A small hydrophobic patch ringed by acidic side chains poses an awkward chemical problem: a binder has to cover the nonpolar centre while leaving the carboxylates around it with water or a polar partner. That was the situation at this largely helical site on a bacterial regulatory protein of the TetR family from Veillonella.

Target sequence: MARSSNKIVSQRPEEIMDACEILYRTKSFNEVNLKDIGEITSISRSSIYNYFKTKEEIFLSLLTREYKVWVVELREINEQPSLLADTYVKKLAKSLSNHELLLRIQCTNLYEIEEHSRLEFLVAFKDVFKEAMICIDAGLAKFFPELTDEKRADFGYAFFPFIYGVYPYVNPSTKQKLAMDTANIHYRTISVEQIIYASIYPLLVGLLKT

Starting minibinder, 73 residues: SEKKHFFFEQMKALIKSTDPEEQEEITQIMIKHIRENSGNEELRRFFGRVPRKLGKLIPEEIFERLMKAVRER

Backbone model:
């Protein structure tokens, strides 16, 4: 029996990914499943297995797609002729403010997502993550040539782990908010832009001081 | 199928939209699509299931209009 055409095959992964993303807006990672994805797409559950063996592979593909878009934005920042530290960090923070899906996937279960994904999906993600690392290093080298290779690496080693952990602070769960309110903990509402700038700008300034 | 894919794409566009005029245009397109396919029970079930699963992401008034169209014979 003939298989789907090349045109149909290339479109089906995107529909599955889009369905997963939409469900994830109202559901936790644990609540999203392949059955629900199949129920809202044109693609049967059994046919989804031709593209993704696990939901983790779908989430890793979503993360990869988010990084691809972010890399384009990082390249656009790097095309500026010059930037002061303040403006560079503001642009970096702004770029991530449009990528809350990226931030949420990373903080939730990235280790388990990677462990439950076939190697080809993991390699695809690592390739685009490498591109992001290269883009940030290139921007630092261009705008702040006084930074040594070691100091640019230090920036990366602080920046990337920081963005892995940022999401719960900018979007605490309803349960977390209730617990903090019940305990009389005053907490600050803070945006992605604000939290990244507040931590990363002093980091960059510190590295620039010798 | 093509009919399911079209409906999913419209539902996705509806969820993404924040413009009431655009939302109304998409809603009318979806209602027309439901009505044009009312004789296919598999499609009718799908067209009801998608808004039921995703209804929190669209205005309640639009959800009710889609479900009314699905129920019409």
């Amino acid at each position: 029996m003939a298989r789907s055409s090349n045109k149909i095959v290339s479109q089906r992964p995107e529909e599955i990914m889009d369905a997963c993303e939409i469900l994830y807006r109202t559901k936790s990672f644990n609540e999203v499943n392949l059955k629900d994805i199949g129920e809202i797409t044109s693609i049967s559950r059994s046919s989804i297995y031709n593209y993704f063996k696990t939901k983790e592979e779908i989430f890793l593909s979503l993360l990869t797609r988010e990084y691809k878009v972010w890399v384009v934005e990082l390249r656009e920042i790097n095309e500026q002729p010059s930037l002061l530290a303040d403006t560079y960090v503001k642009k970096l923070a702004k770029s991530l403010s449009n990528h809350e899906l990226l931030l949420r996937i990373q903080c939730t279960n990235l280790y388990e997502i990677e462990e439950h994904s076939r190697l080809e999906f993991l390699v695809a993600f690592k390739d685009v993550f490498k591109e992001a690392m290269i883009c940030i290093d290139a921007g630092l080298a261009k705008f702040f040539p006084e930074l040594t290779d070691e100091k640019r690496a230090d920036f990366g080693y602080a920046f990337f782990p920081f963005i892995y952990g940022v999401y719960p602070y900018v979007n605490p769960s309803t349960k977390q908010k209730l617990a903090m309110d019940t305990a009389n903990i005053h907490y600050r509402t803070i945006s992605v832009e604000q939290i990244i700038y507040a931590s990363i700008y002093p980091l960059l300034v510190g590295l620039l001081k010798t | 199928s093509e009919k399911k894919h079209f409906f999913f794409e419209q539902m996705k566009a509806l969820i993404k939209s924040t413009d009431p005029e655009e939302q109304e245009e998409i809603t009318q397109i979806m209602i027309k699509h439901i009505r044009e396919n009312s004789g296919n029970e598999e499609l009718r079930r799908f067209f009801g299931r998608v808004p039921r699963k995703l209804g929190k992401l669209i205005p309640e008034e639009i959800f009710e209009r889609l479900m009314k169209a699905v129920r019409e014979r």

Structures and outcomes were all computed rather than measured, with each effect judged by comparing predicted interfaces.

At the start, binder helices 1 and 3 covered the target's I22 and I40, while lysines reached the acidic rim. Each design was compared with the parent sequence, meaning the best one found up to that point.

## Design 1: F8W

F8W, in binder helix 1, weakened the modelled interaction. The phenylalanine had nestled among target E15, D18, A19, I22, I40 and T41. Tryptophan kept most of these neighbours but lost T41, suggesting that the larger ring fitted the space less well.

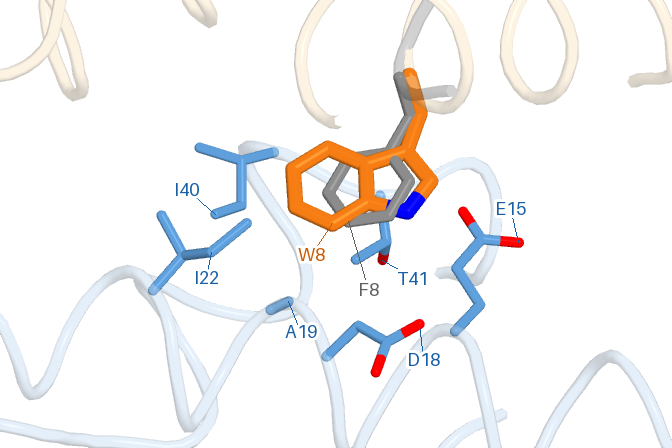
F8W beside target E15, D18, A19, I22, I40 and T41, with the old side chain gray, the new one orange and target residues blue. In every panel, a dashed line is a polar contact in that particular model; the text follows the consensus of the predictions, so the two can differ.

## Design 2: F8N

F8N was predicted to impair binding severely, and the binder could no longer be placed reliably on the target. A small, polar amide probably could not replace the ring that had covered target A19, I22 and I40.

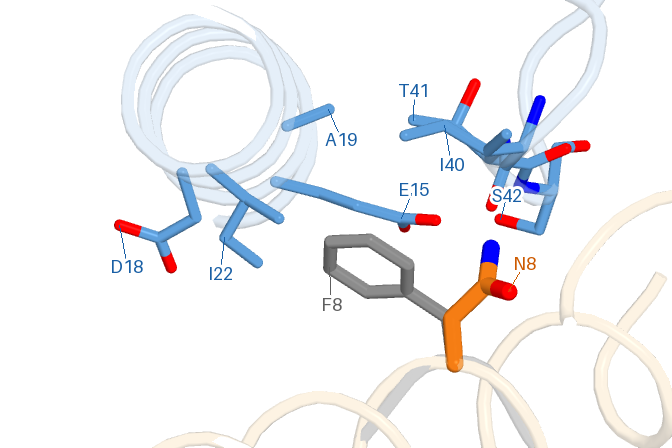
F8N laid onto the parent's pose, near target E15, D18, A19, I22, I40 and T41.

## Design 3: K12Y+V50I

K12Y+V50I came out far behind in the prediction, with no dependable binding pose. In helix 1, K12 had formed a salt bridge with target D18 and leaned on I22, while V50 in helix 3 had touched target I40. Losing the charge pair or crowding the interface could each explain the result, but the substitutions were not tested separately.

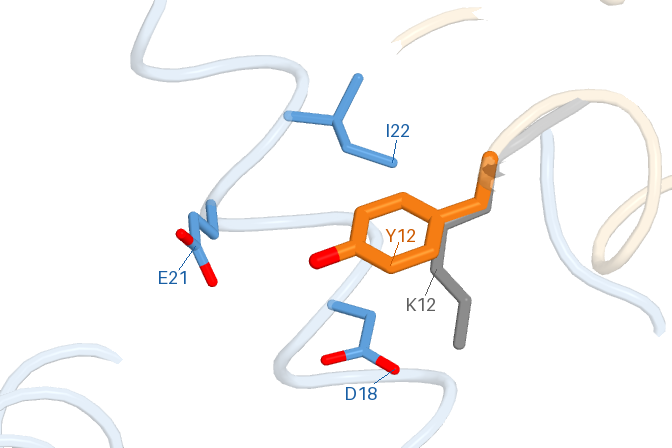
K12Y superimposed on the parent's pose, with target D18, E21 and I22.

## Design 4: E42D

E42D, in binder helix 3, was predicted to be beneficial and became part of the parent sequence. Neither glutamate nor the shorter aspartate made a lasting contact with the target, so the contacts did not explain the gain.

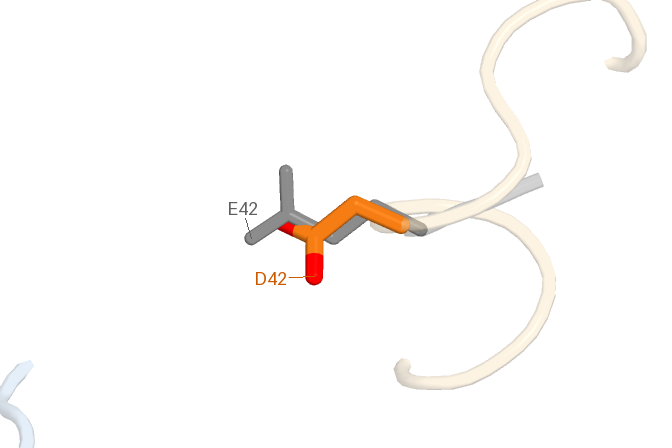
E42D, with no target residue near enough to draw.

## Design 5: K12Q+I15T

The helix 1 pair K12Q+I15T was expected to reduce affinity. Glutamine still lay against target D18 and I22, but a hydrogen bond to D18 replaced the salt bridge. Binder I15 had only grazed target I22 and R25, whereas threonine hydrogen-bonded to R25. The new bonds may not have repaid the lost charge pairing, though either substitution could have been responsible.

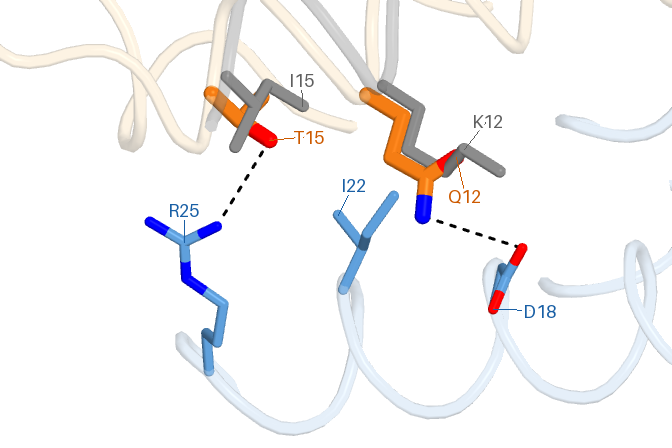
K12Q+I15T with target D18, I22 and R25.

## Design 6: R49D

With R49D in helix 3, the modelled interaction got weaker. Arginine had rested against target E39 and donated a hydrogen bond to its backbone, while aspartate hardly reached that residue. A short, negative side chain was plausibly a poor neighbour for a glutamate.

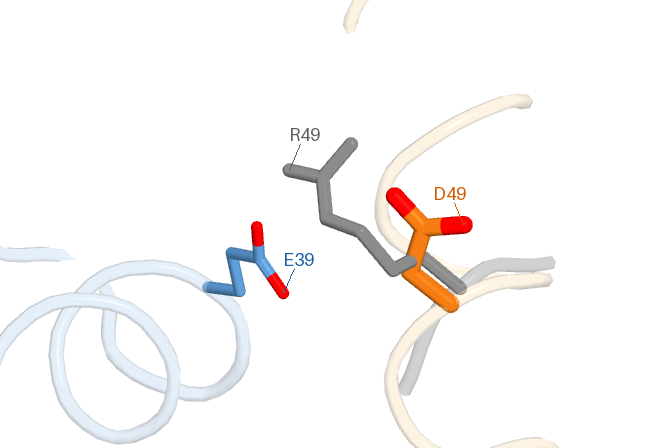
R49D beside target E39.

## Design 7: K56P

K56P came out ahead in the prediction and joined E42D in the parent sequence. The lysine, late in helix 3, had no consistent partner on the target, and proline only brushed target T26. So light a touch explained little. Proline restricts the backbone and may have helped shape the end of the helix.

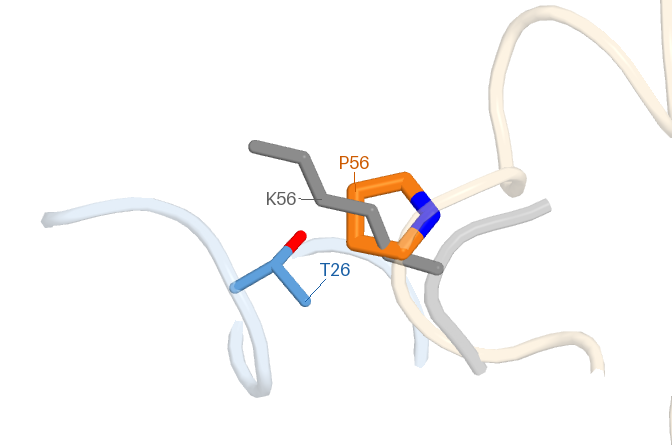
K56P beside target T26.

## Design 8: F46T

F46T, in helix 3, was predicted to be strongly deleterious. The phenylalanine had covered target I40 and T41, but threonine managed only a glancing contact with E39. Elsewhere, binder K53 settled against target D36, and binder E9 no longer sat near the like-charged target D18. Neither change apparently made up for the missing ring.

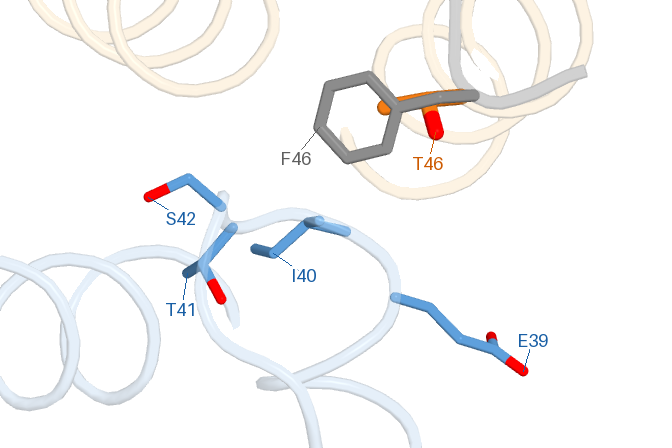
F46T with target E39, I40, T41 and S42.

## Design 9: F46I

F46I also made the modelled interaction much weaker. Although hydrophobic, isoleucine lost the contacts with target I40 and T41 and found no stable replacement. Together with the threonine result, this suggested that the position needed the reach and flat face of a ring, which neither β-branched residue offered.

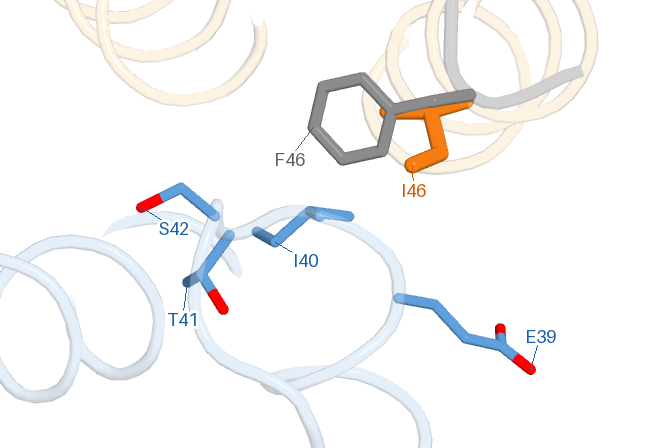
F46I with target E39, I40, T41 and S42.

## Design 10: L54M

L54M, in helix 3, was predicted to impair binding. Leucine and methionine both sat against target I22 and I40, so the contacts alone gave no reason. Methionine is more flexible and may have filled the space less snugly.

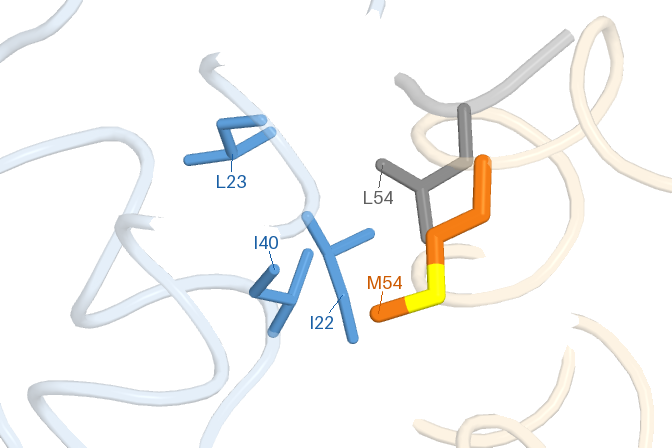
L54M with target I22, L23 and I40.

## Design 11: G55S+E60P

G55S+E60P was expected to enhance affinity, and both substitutions were carried forward alongside E42D and K56P. Binder positions 55, in helix 3, and 60, in helix 4, had no persistent target contact before or after. Replacing a glycine and adding a proline can each limit backbone motion, so a stiffer binder was one possible explanation. Their separate contributions remained unknown.

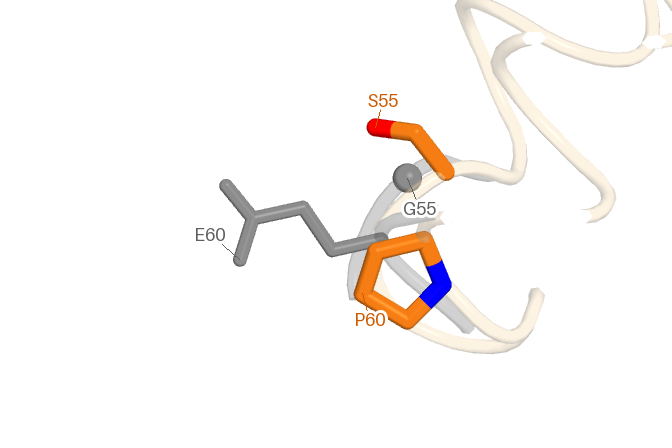
G55S+E60P, with no target residue close enough to show.

## Design 12: R49K

R49K was predicted to be neutral, and the parent sequence kept its arginine. Lysine lost the hydrogen bond to the backbone of target E39 but still lay along that residue. Set beside R49D, this implied that a long, positive side chain mattered more than the hydrogen bond itself.

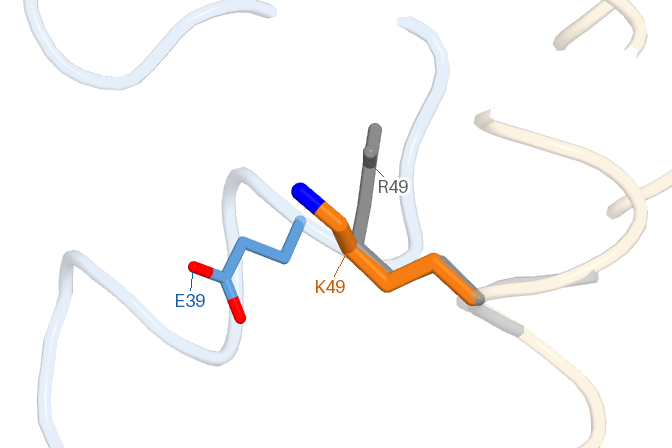
R49K beside target E39.

## Design 13: S1N+L54F

S1N+L54F fell far behind the parent sequence in the prediction. At the binder's N-terminus, asparagine skimmed target S42 just as serine had. Binder F54 kept target I22 and I40 and added L23, but binder F8 lost its hold on I22, I40 and T41. The bulkier residue may have pushed F8 off the patch they shared.

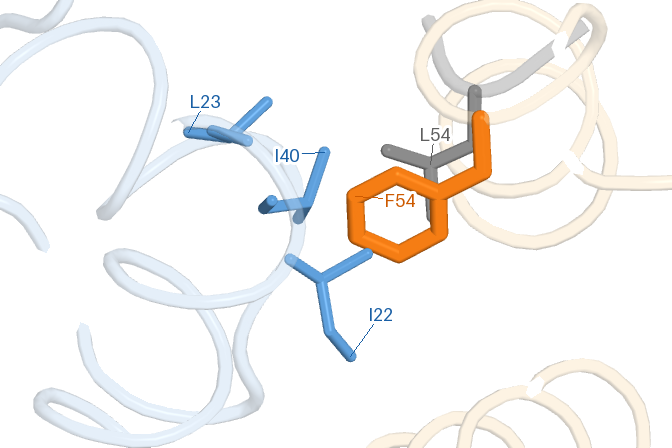
L54F with target I22, L23 and I40.

## Design 14: L57G

L57G, late in helix 3, was expected to reduce affinity. Leucine had spanned target I22, R25 and T26, whereas glycine retained only a faint contact with T26. Binder I15 and K53 gained contacts with target I22 and D36, respectively, and binder K16 formed a salt bridge with target E21. These apparently did not offset the lost nonpolar cover, and glycine may also have loosened the helix.

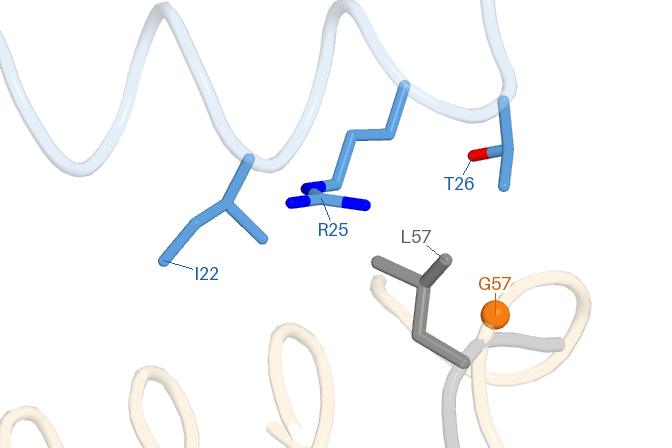
L57G with target I22, R25 and T26.

## Design 15: K4N+L54F

The modelled interaction got much weaker with K4N+L54F. In helix 1, asparagine preserved the lysine's contact with target S42. Binder F54 again added target L23, and binder F8 again came away from I22, I40 and T41. L54F was never tested alone, but the same disruption with a different companion made it the likely cause.

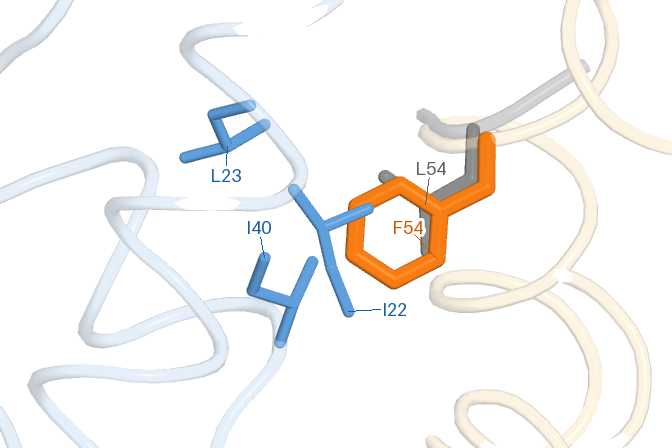
L54F beside target I22, L23 and I40.

## Design 16: S1F+F8K

S1F+F8K was predicted to be highly deleterious and left the binder's placement uncertain. The terminal S1 had scarcely met target S42, whereas F8 had occupied the centre of the site. A charge facing target A19, I22 and I40 was the more plausible problem, in line with F8N, although S1F could have contributed.

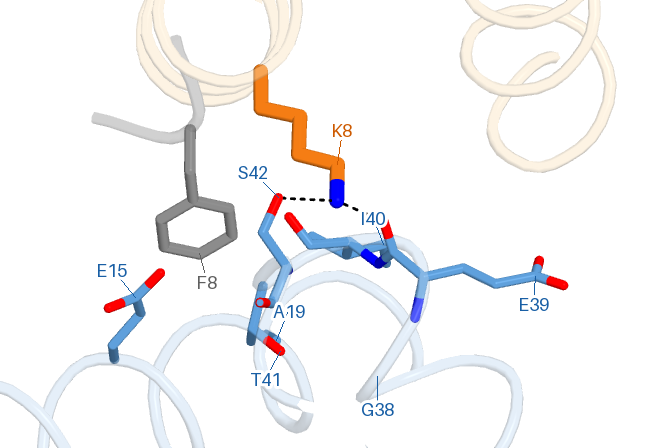
F8K overlaid on the parent's pose, near target E15, A19 and G38 through S42.

## The final design and what the site favored

The best sequence overall was design 11, which carried E42D+G55S+K56P+E60P.

Final sequence: SEKKHFFFEQMKALIKSTDPEEQEEITQIMIKHIRENSGNEDLRRFFGRVPRKLSPLIPPEIFERLMKAVRER

It came out far ahead of the start in the prediction, with a confidently modelled interface. Its substitutions all lay outside the main contacts, so they may have worked by supporting a binding face that was already in place.

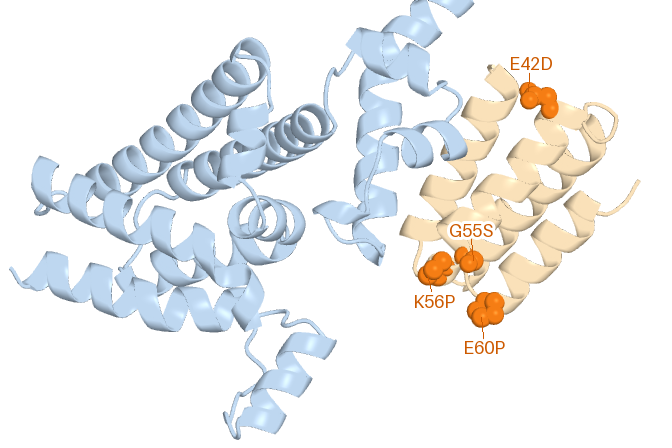
The final complex, with the target pale blue, the binder pale orange and the side chains changed from the start as orange spheres.

The predictions favored a closely fitted hydrophobic core over target I22 and I40: phenylalanine at binder positions 8 and 46, and leucine at 54 and 57. Binder V50 also belonged to this core but was never varied alone. Around it, they favored long, positive side chains, with binder K12 facing target D18 and either arginine or lysine at 49 facing target E39. Binder K53, never substituted, paired with target D36 and E39.

The changes to avoid, by these predictions, were polar or larger residues at binder position 8, short β-branched ones at 46, methionine and probably phenylalanine at 54, glycine at 57 and an acid at 49. Removing the charge at 12 also looked risky, though it was only tried alongside other substitutions. Above all, the predictions favored keeping both phenylalanine rings seated on the target's nonpolar patch, with nothing bulky enough nearby to displace them.